# Designing a minibinder for a Reelin domain-containing protein

The target is a Reelin domain-containing protein from Heterotremata, possibly a single domain of it.

Target sequence: MNRMMTMCGVAALLAVGVTAYPTGAPSSVCDDPFMEPTYHRDYLNATGYNNTNQYTLRSSPAEGRPGIVEVTLTGAPFKGFVVRASTPGENNEGEFIVDEDSQFHALHCSSNENAAVTHSSPEFKSSVKLLWRDNNSGNHVFQATVVPTIETYVINIFES

Starting binder: GLTREEQIVETRAEIAKEETVQRQIKADIRALGSGREADYLRTLLAWVEWEIRESRADLRALLA

Backbone model:
Amino acid sequence: MNRMMTMCGVAALLAVGVTAYPTGAPSSVCDDPFMEPTYHRDYLNATGYNNTNQYTLRSSPAEGRPGIVEVTLTGAPFKGFVVRASTPGENNEGEFIVDEDSQFHALHCSSNENAAVTHSSPEFKSSVKLLWRDNNSGNHVFQATVVPTIETYVINIFES
Amino acid sequence: GLTREEQIVETRAEIAKEETVQRQIKADIRALGSGREADYLRTLLAWVEWEIRESRADLRALLA
Repeated sequence: MNRMMTMCGVAALLAVGVTAYPTGAPSSVCDDPFMEPTYHRDYLNATGYNNTNQYTLRSSPAEGRPGIVEVTLTGAPFKGFVVRASTPGENNEGEFIVDEDSQFHALHCSSNENAAVTHSSPEFKSSVKLLWRDNNSGNHVFQATVVPTIETYVINIFES
Repeated sequence: GLTREEQIVETRAEIAKEETVQRQIKADIRALGSGREADYLRTLLAWVEWEIRESRADLRALLA
């Protein structure tokens, strides 16, 4: 509760030129079937929830950019996330596009380079917009894990 | 709701809890050295340290 009332985002903006080491999920998380942040559970007794309908993951063609998909994750305030694209039973050839100025960074999953994206810092957000290049990957599934606070997580958020 | 004094007590307790987790993660990183597990713990440590900074800022505001 205290942390939701504190607007530390202003302080983080003031420190944009001074690097804080990125937070976010390690690469091994995107290989987990549920993208479960097990170390949050183990060290912080984090409570996991199975999709609570507080978050929406959607995709659509990016306006004016053939072959690019815009992926959005929106909902109740959250500090962390991972979004992954996968093709069940096949190689995932699509990749997320993240530039150096982004508040997010890509993960190298064991099967694909840039197959997932995670937050770079844990300030509260309510909307994340990602770009994904569809390299003719066929059927694909976007999936998210959301971390509303360091002590909570929500798995099995699928594109609706 | 909580009084200012009660909020100070709760914030100090939260910092103490966060610092205990920080020390445990640091000790486990030292034991592991390098590798995938240690890198995950360094990522978690960075977030815990962000939380400590936020809690300390909250405390400073309550004490001001």

All structures and outcomes here come from computation, not from laboratory measurement.

## Along the binder's second helix

What happens with the binder substitutions Ala46Gly and Asp58Glu? Ala46 grazes target Tyr21, Pro22 and Thr23, and Asp58 just reaches target Asn2.

Result: Predicted affinity is much lower, so the starting binder remains the parent sequence. The pose shifts, Gly46 only brushes target Pro22, Glu58 finds no lasting partner, and binder Trp47 loses target Thr23. Flexible glycine may loosen the helix, though the two effects are not separated.

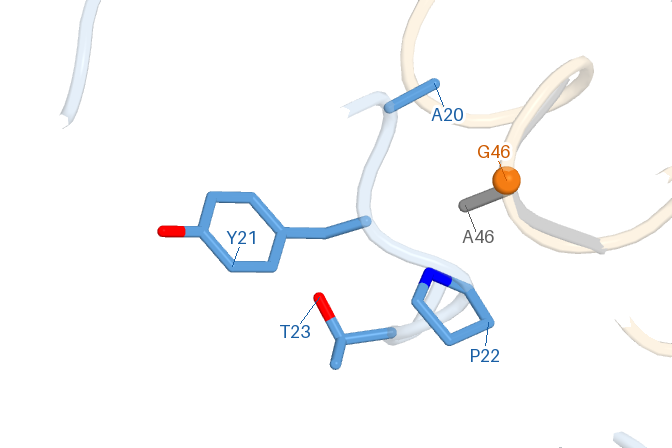
Ala46Gly, with the old side chain in gray, the new residue in orange and target Tyr21, Pro22 and Thr23 in blue. Each close-up shows one of several predicted models, with close polar atoms joined by dashes; the text counts only contacts that most of the models share.

How does Tyr40Asp fare? The binder's tyrosine rests against target Pro26 and Tyr39 and hydrogen-bonds to the latter's backbone.

Result: This mutant comes out ahead in the prediction and becomes the parent sequence. Asp40 keeps both packing partners and hydrogen-bonds to the side chains and backbones of target Ser27 and Ser28, while binder Arg36 also engages Ser27. A compact hydrogen-bond acceptor probably suits these serines.

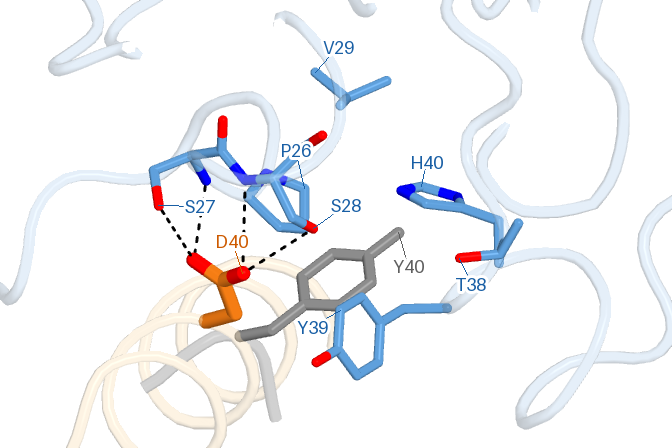
Tyr40Asp beside target Pro26, Ser27, Ser28 and Tyr39.

What about Glu51Phe? Binder Glu51 forms a salt bridge with target Lys79 and lies against target Ile150.

Result: The substitution is predicted to destabilize the complex greatly and is dropped. Phe51 touches both residues but cannot pair with the lysine's charge, which likely explains the loss.

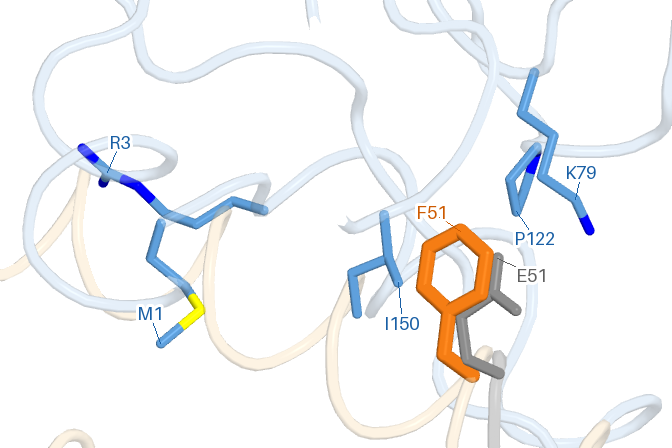
Glu51Phe with target Lys79, Pro122 and Ile150.

What does reversing a charge with Asp58Arg do? In the parent sequence, Asp58 has no persistent contact with the target.

Result: Predicted affinity is essentially unchanged, and Asp58 stays. Arginine finds no partner either, suggesting that charge matters little here.

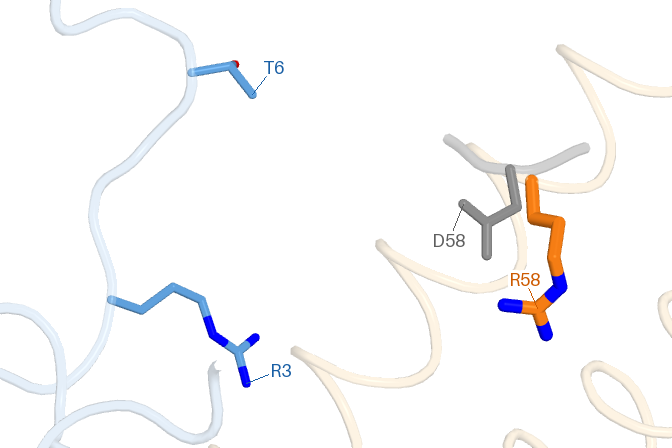
Asp58Arg with target Arg3 and Thr6.

## Where both helices meet the target

What follows from pairing Glu14Phe with Leu44Phe? Glu14, on the binder's first helix, has no regular partner, while binder Leu44 sits against target Tyr39, His40 and Tyr43.

Result: Predicted affinity is higher, and both substitutions are carried forward. Phe14 lies against target Ile150 and Glu151. Phe44 keeps the leucine's partners and adds target Leu44, which binder Lys17 now also engages. Extra nonpolar contact plausibly outweighs small losses at binder Asp28 and Asp40, but neither ring can be credited alone.

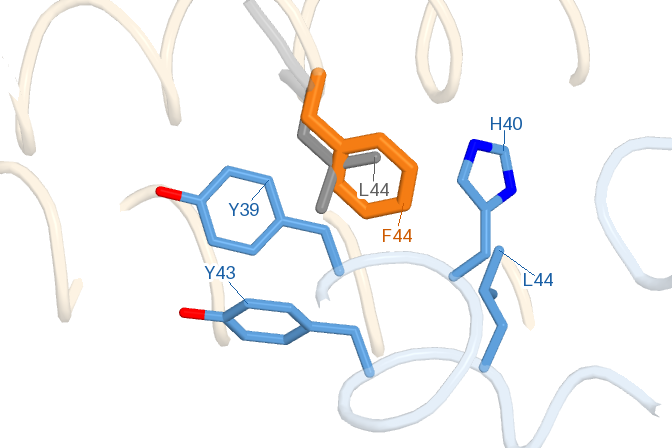
Binder Leu44Phe among target Tyr39, His40, Tyr43 and Leu44.

How do Lys17Tyr and Ala46Tyr compare with this parent? Binder Lys17 forms a salt bridge with target Glu151, touches target Leu44 and hydrogen-bonds to its backbone. Binder Ala46 meets target Tyr21 and Thr23.

Result: The pair comes out behind in the prediction and is set aside. Tyr17 retains the contacts with target Leu44 but loses the salt bridge, and Tyr46 keeps only Thr23. The missing charge pair may contribute, as may binder Phe14 slipping off target Ile150.

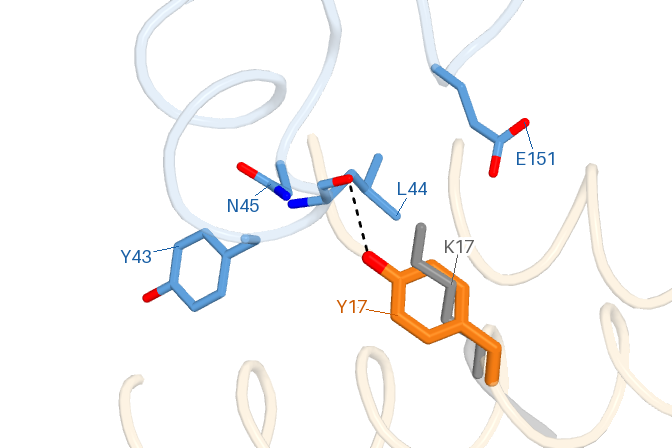
Lys17Tyr near target Leu44 and Glu151.

What if Asp40Met accompanies Phe44Ile? Binder Asp40 hydrogen-bonds to target Ser27 and touches Pro26 and Tyr39, while Phe44 lies along target Tyr39, His40, Tyr43 and Leu44.

Result: Predicted affinity is far lower, and neither is kept. The mutant cannot be placed reliably on the target, so its contacts are unknown. Giving up both a polar group and a broad ring is a possible cause.

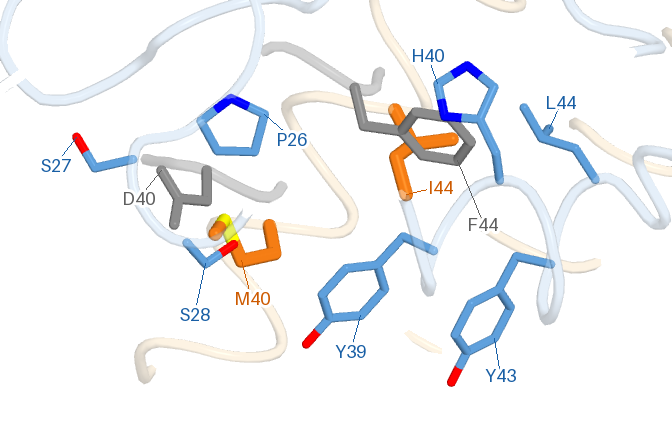
Asp40Met and Phe44Ile with target Ser27, Tyr39, His40 and Tyr43.

And Asp40Gln alone, replacing the same binder aspartate beside target Pro26, Ser27 and Tyr39?

Result: The prediction puts mutant and parent about level, so Asp40 remains. Gln40 still touches Pro26 and Tyr39 and hydrogen-bonds to Ser27, suggesting that hydrogen bonding matters more here than negative charge.

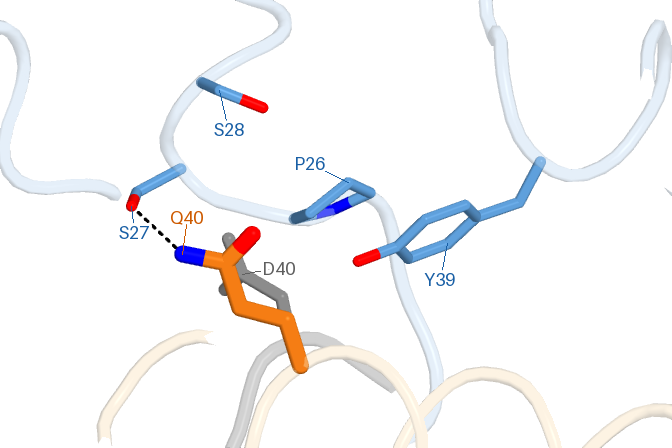
Asp40Gln beside target Pro26, Ser27, Ser28 and Tyr39.

## Around target Lys79 and Ile150

What is the effect of Phe14Ile with Glu51Ile? Both original binder residues touch target Ile150. Phe14 also meets target Glu151, and Glu51 pairs with target Lys79.

Result: The mutant falls far behind in the prediction, and the parent stands. Ile14 makes no lasting contact, and Ile51 keeps only Ile150. Binder Glu54 picks up Lys79, but binder Lys17 loses its bridge to Glu151. Lost packing and lost charge pairs probably both contribute.

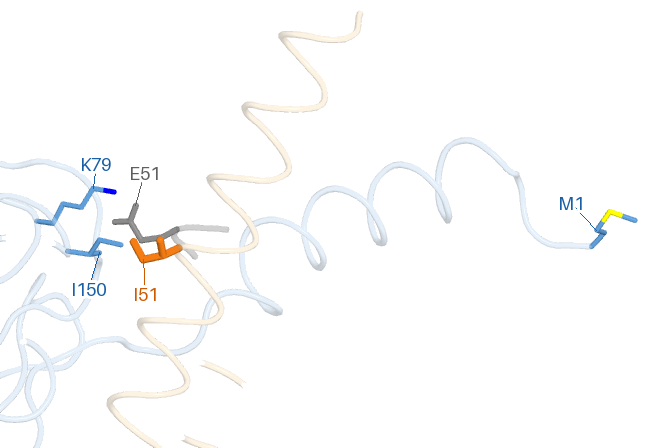
Glu51Ile with target Lys79 and Ile150.

How does Trp47Arg turn out? The binder's tryptophan nestles among target Thr23, His40, Lys79, Gly80, His119, Pro122, Val147 and Ile150.

Result: Arginine is predicted to destabilize the complex severely, so Trp47 stays. No dependable pose emerges. A flexible cation presumably cannot fill this site like a flat indole, especially beside a lysine.

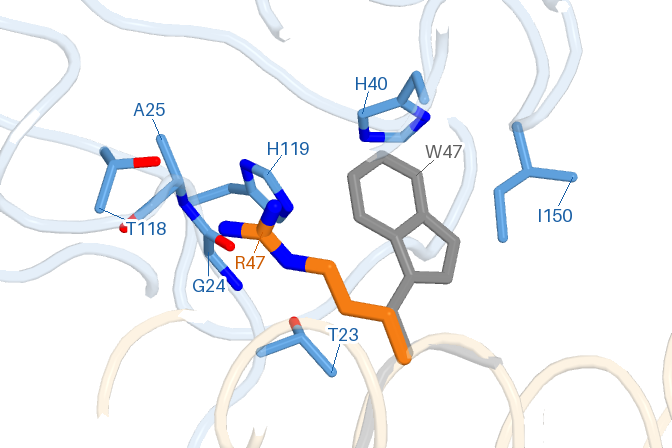
Trp47Arg laid onto the parent's pose, with target Thr23, His40, His119 and Ile150.

## The target's Tyr39 to Leu44 stretch and nearby loops

What do Leu41Met and Phe44Asp do together? Both original binder residues contact target Tyr39 and Tyr43, and Phe44 also reaches target His40 and Leu44.

Result: Predicted affinity drops sharply, and the pair is discarded. The binding geometry is uncertain, but burying a carboxylate against this largely nonpolar patch would likely be costly. Methionine's share is unknown.

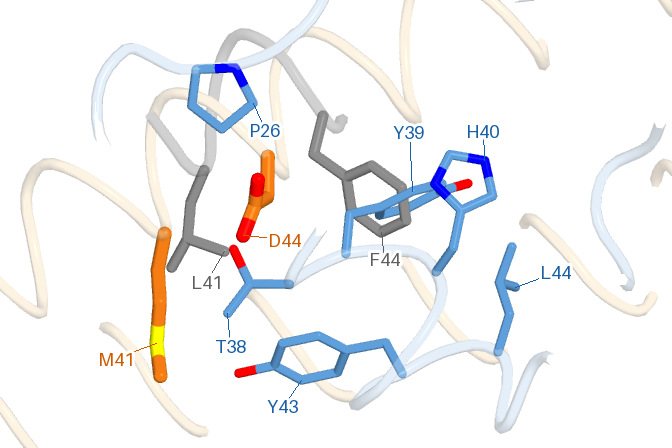
Leu41Met and Phe44Asp with target Tyr39, His40, Tyr43 and Leu44.

Where do Glu18Leu and Arg42Glu lead? Binder Glu18 sits near the likewise negative target Glu151, and Arg42 leans on target Tyr21.

Result: Together they are predicted to stabilize the complex, and both enter the parent sequence. Leu18 only skims target Leu44, and Glu42 has no consistent partner, so new contacts explain little. Relief of charge repulsion is plausible, although Glu18Leu is not tested alone.

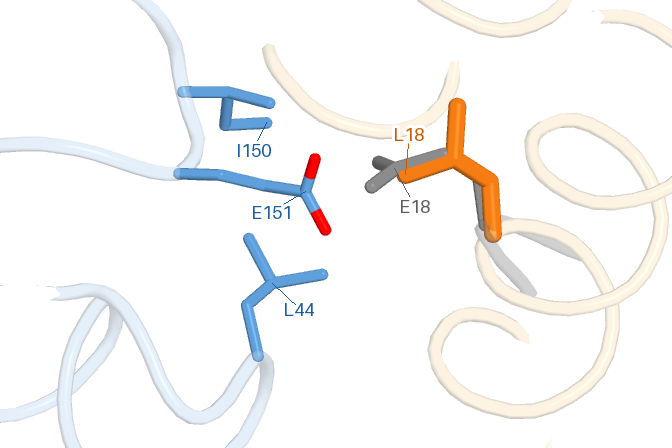
Glu18Leu near target Leu44, Ile150 and Glu151.

What about Phe44Arg by itself, exchanging the binder ring that meets target Tyr39, His40, Tyr43 and Leu44?

Result: Predicted affinity is much lower, with no trustworthy pose, and Phe44 is retained. This single substitution suggests that the patch prefers a hydrophobic side chain to a charged one.

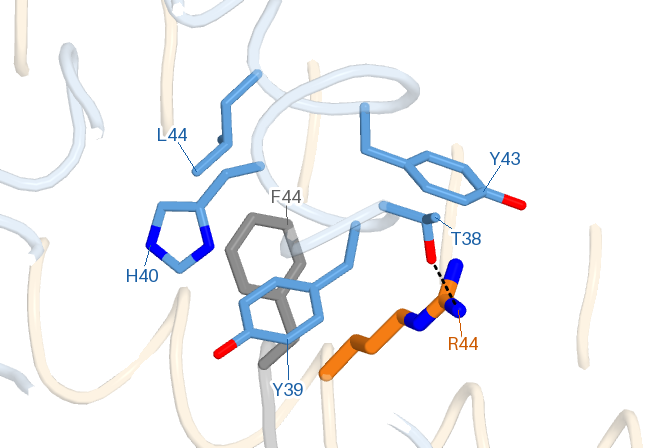
Phe44Arg with target Tyr39, His40, Tyr43 and Leu44.

How does the complex respond to Thr43Leu? Binder Thr43 rests against the target loop at Thr23 and Gly24.

Result: Predicted affinity hardly moves, and threonine stays. Leu43 keeps those contacts and adds target Pro22, so extra contact with this loop seems to bring little.

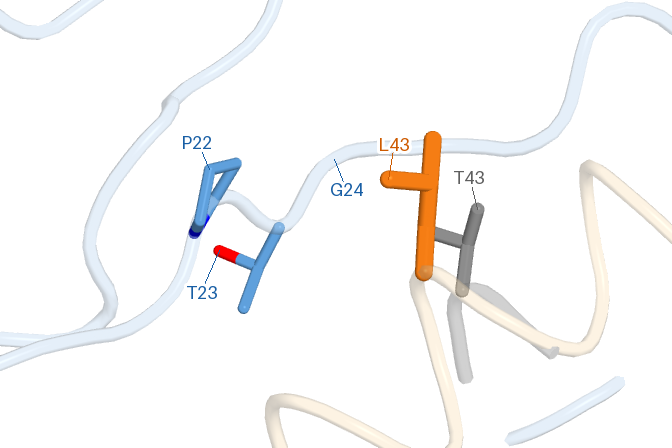
Thr43Leu beside target Pro22, Thr23 and Gly24.

What comes of Leu32Pro with Ala46Gly? Binder Leu32 makes no sustained target contact, while Ala46 touches target Tyr21.

Result: This mutant comes out behind in the prediction and is not kept. Pro32 also lacks a partner, and Gly46 merely grazes target Pro22. Proline and glycine both tend to weaken helices, which may be the cause.

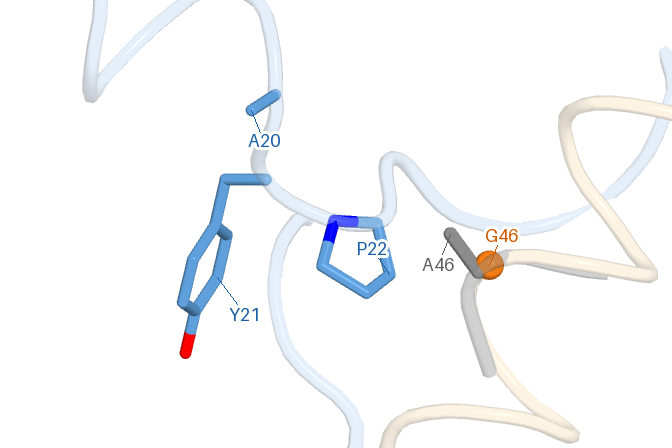
Ala46Gly with target Ala20, Tyr21 and Pro22.

How do Leu41Tyr and Phe44Thr fare? Binder Leu41 and Phe44 share target Tyr39 and Tyr43, with Phe44 also covering target His40 and Leu44.

Result: The prediction places this mutant far behind, leaving the parent in place. Both new residues touch only Tyr39. Lost packing along the target helix probably outweighs a new hydrogen bond from binder Arg36 to the backbone of target His108.

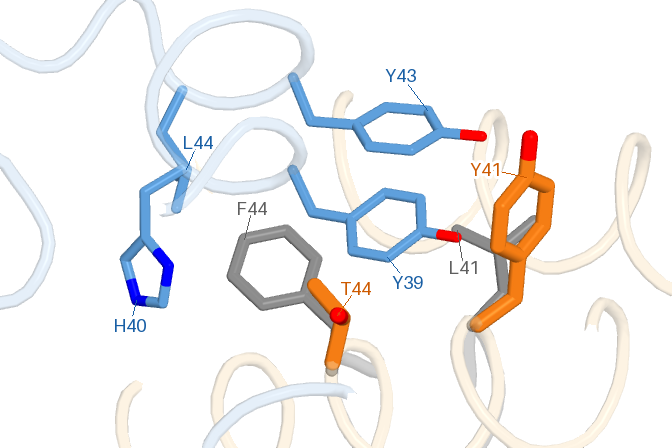
Leu41Tyr and Phe44Thr with target Tyr39, His40, Tyr43 and Leu44.

## The whole interface

The best design of the series carries Glu14Phe, Glu18Leu, Tyr40Asp, Arg42Glu and Leu44Phe. Its predicted affinity is much higher than the starting binder's, and its interface is modelled with confidence.

Final sequence: GLTREEQIVETRAFIAKLETVQRQIKADIRALGSGREADDLETFLAWVEWEIRESRADLRALLA

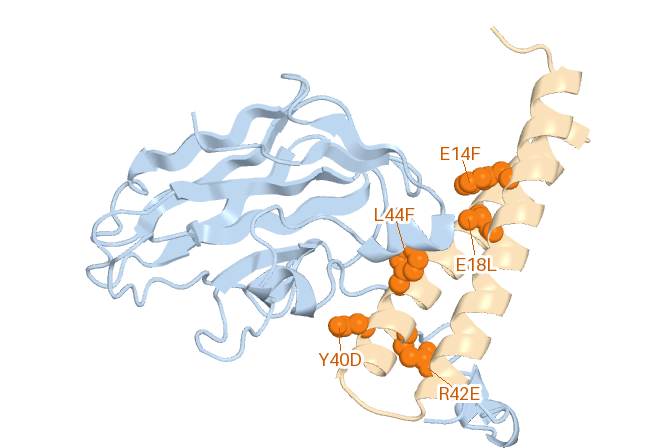
The final complex, with the target in pale blue, the binder in pale orange and side chains that differ from the start as orange spheres.

The predictions favor an aromatic center on the binder's second helix: tryptophan at 47, in the site lined by target His40, His119 and Ile150, and a large hydrophobic residue such as phenylalanine at 44. Beside them, binder Leu41 helps cover target Tyr39 and Tyr43. On the first helix, the favored design has Phe14 against target Ile150 and an uncharged residue at 18, though each is tested only alongside another substitution.

Around this center, the predictions favor matched polar groups: binder Glu51 for target Lys79, binder Lys17 for target Glu151, and aspartate or glutamine at 40 for target Ser27. Binder positions 43 and 58 tolerate the single substitutions tried. The changes to avoid are arginine at 44 or 47, a nonpolar residue at 51 and, judging from paired substitutions, small polar residues at 44 and glycine or proline within the helices.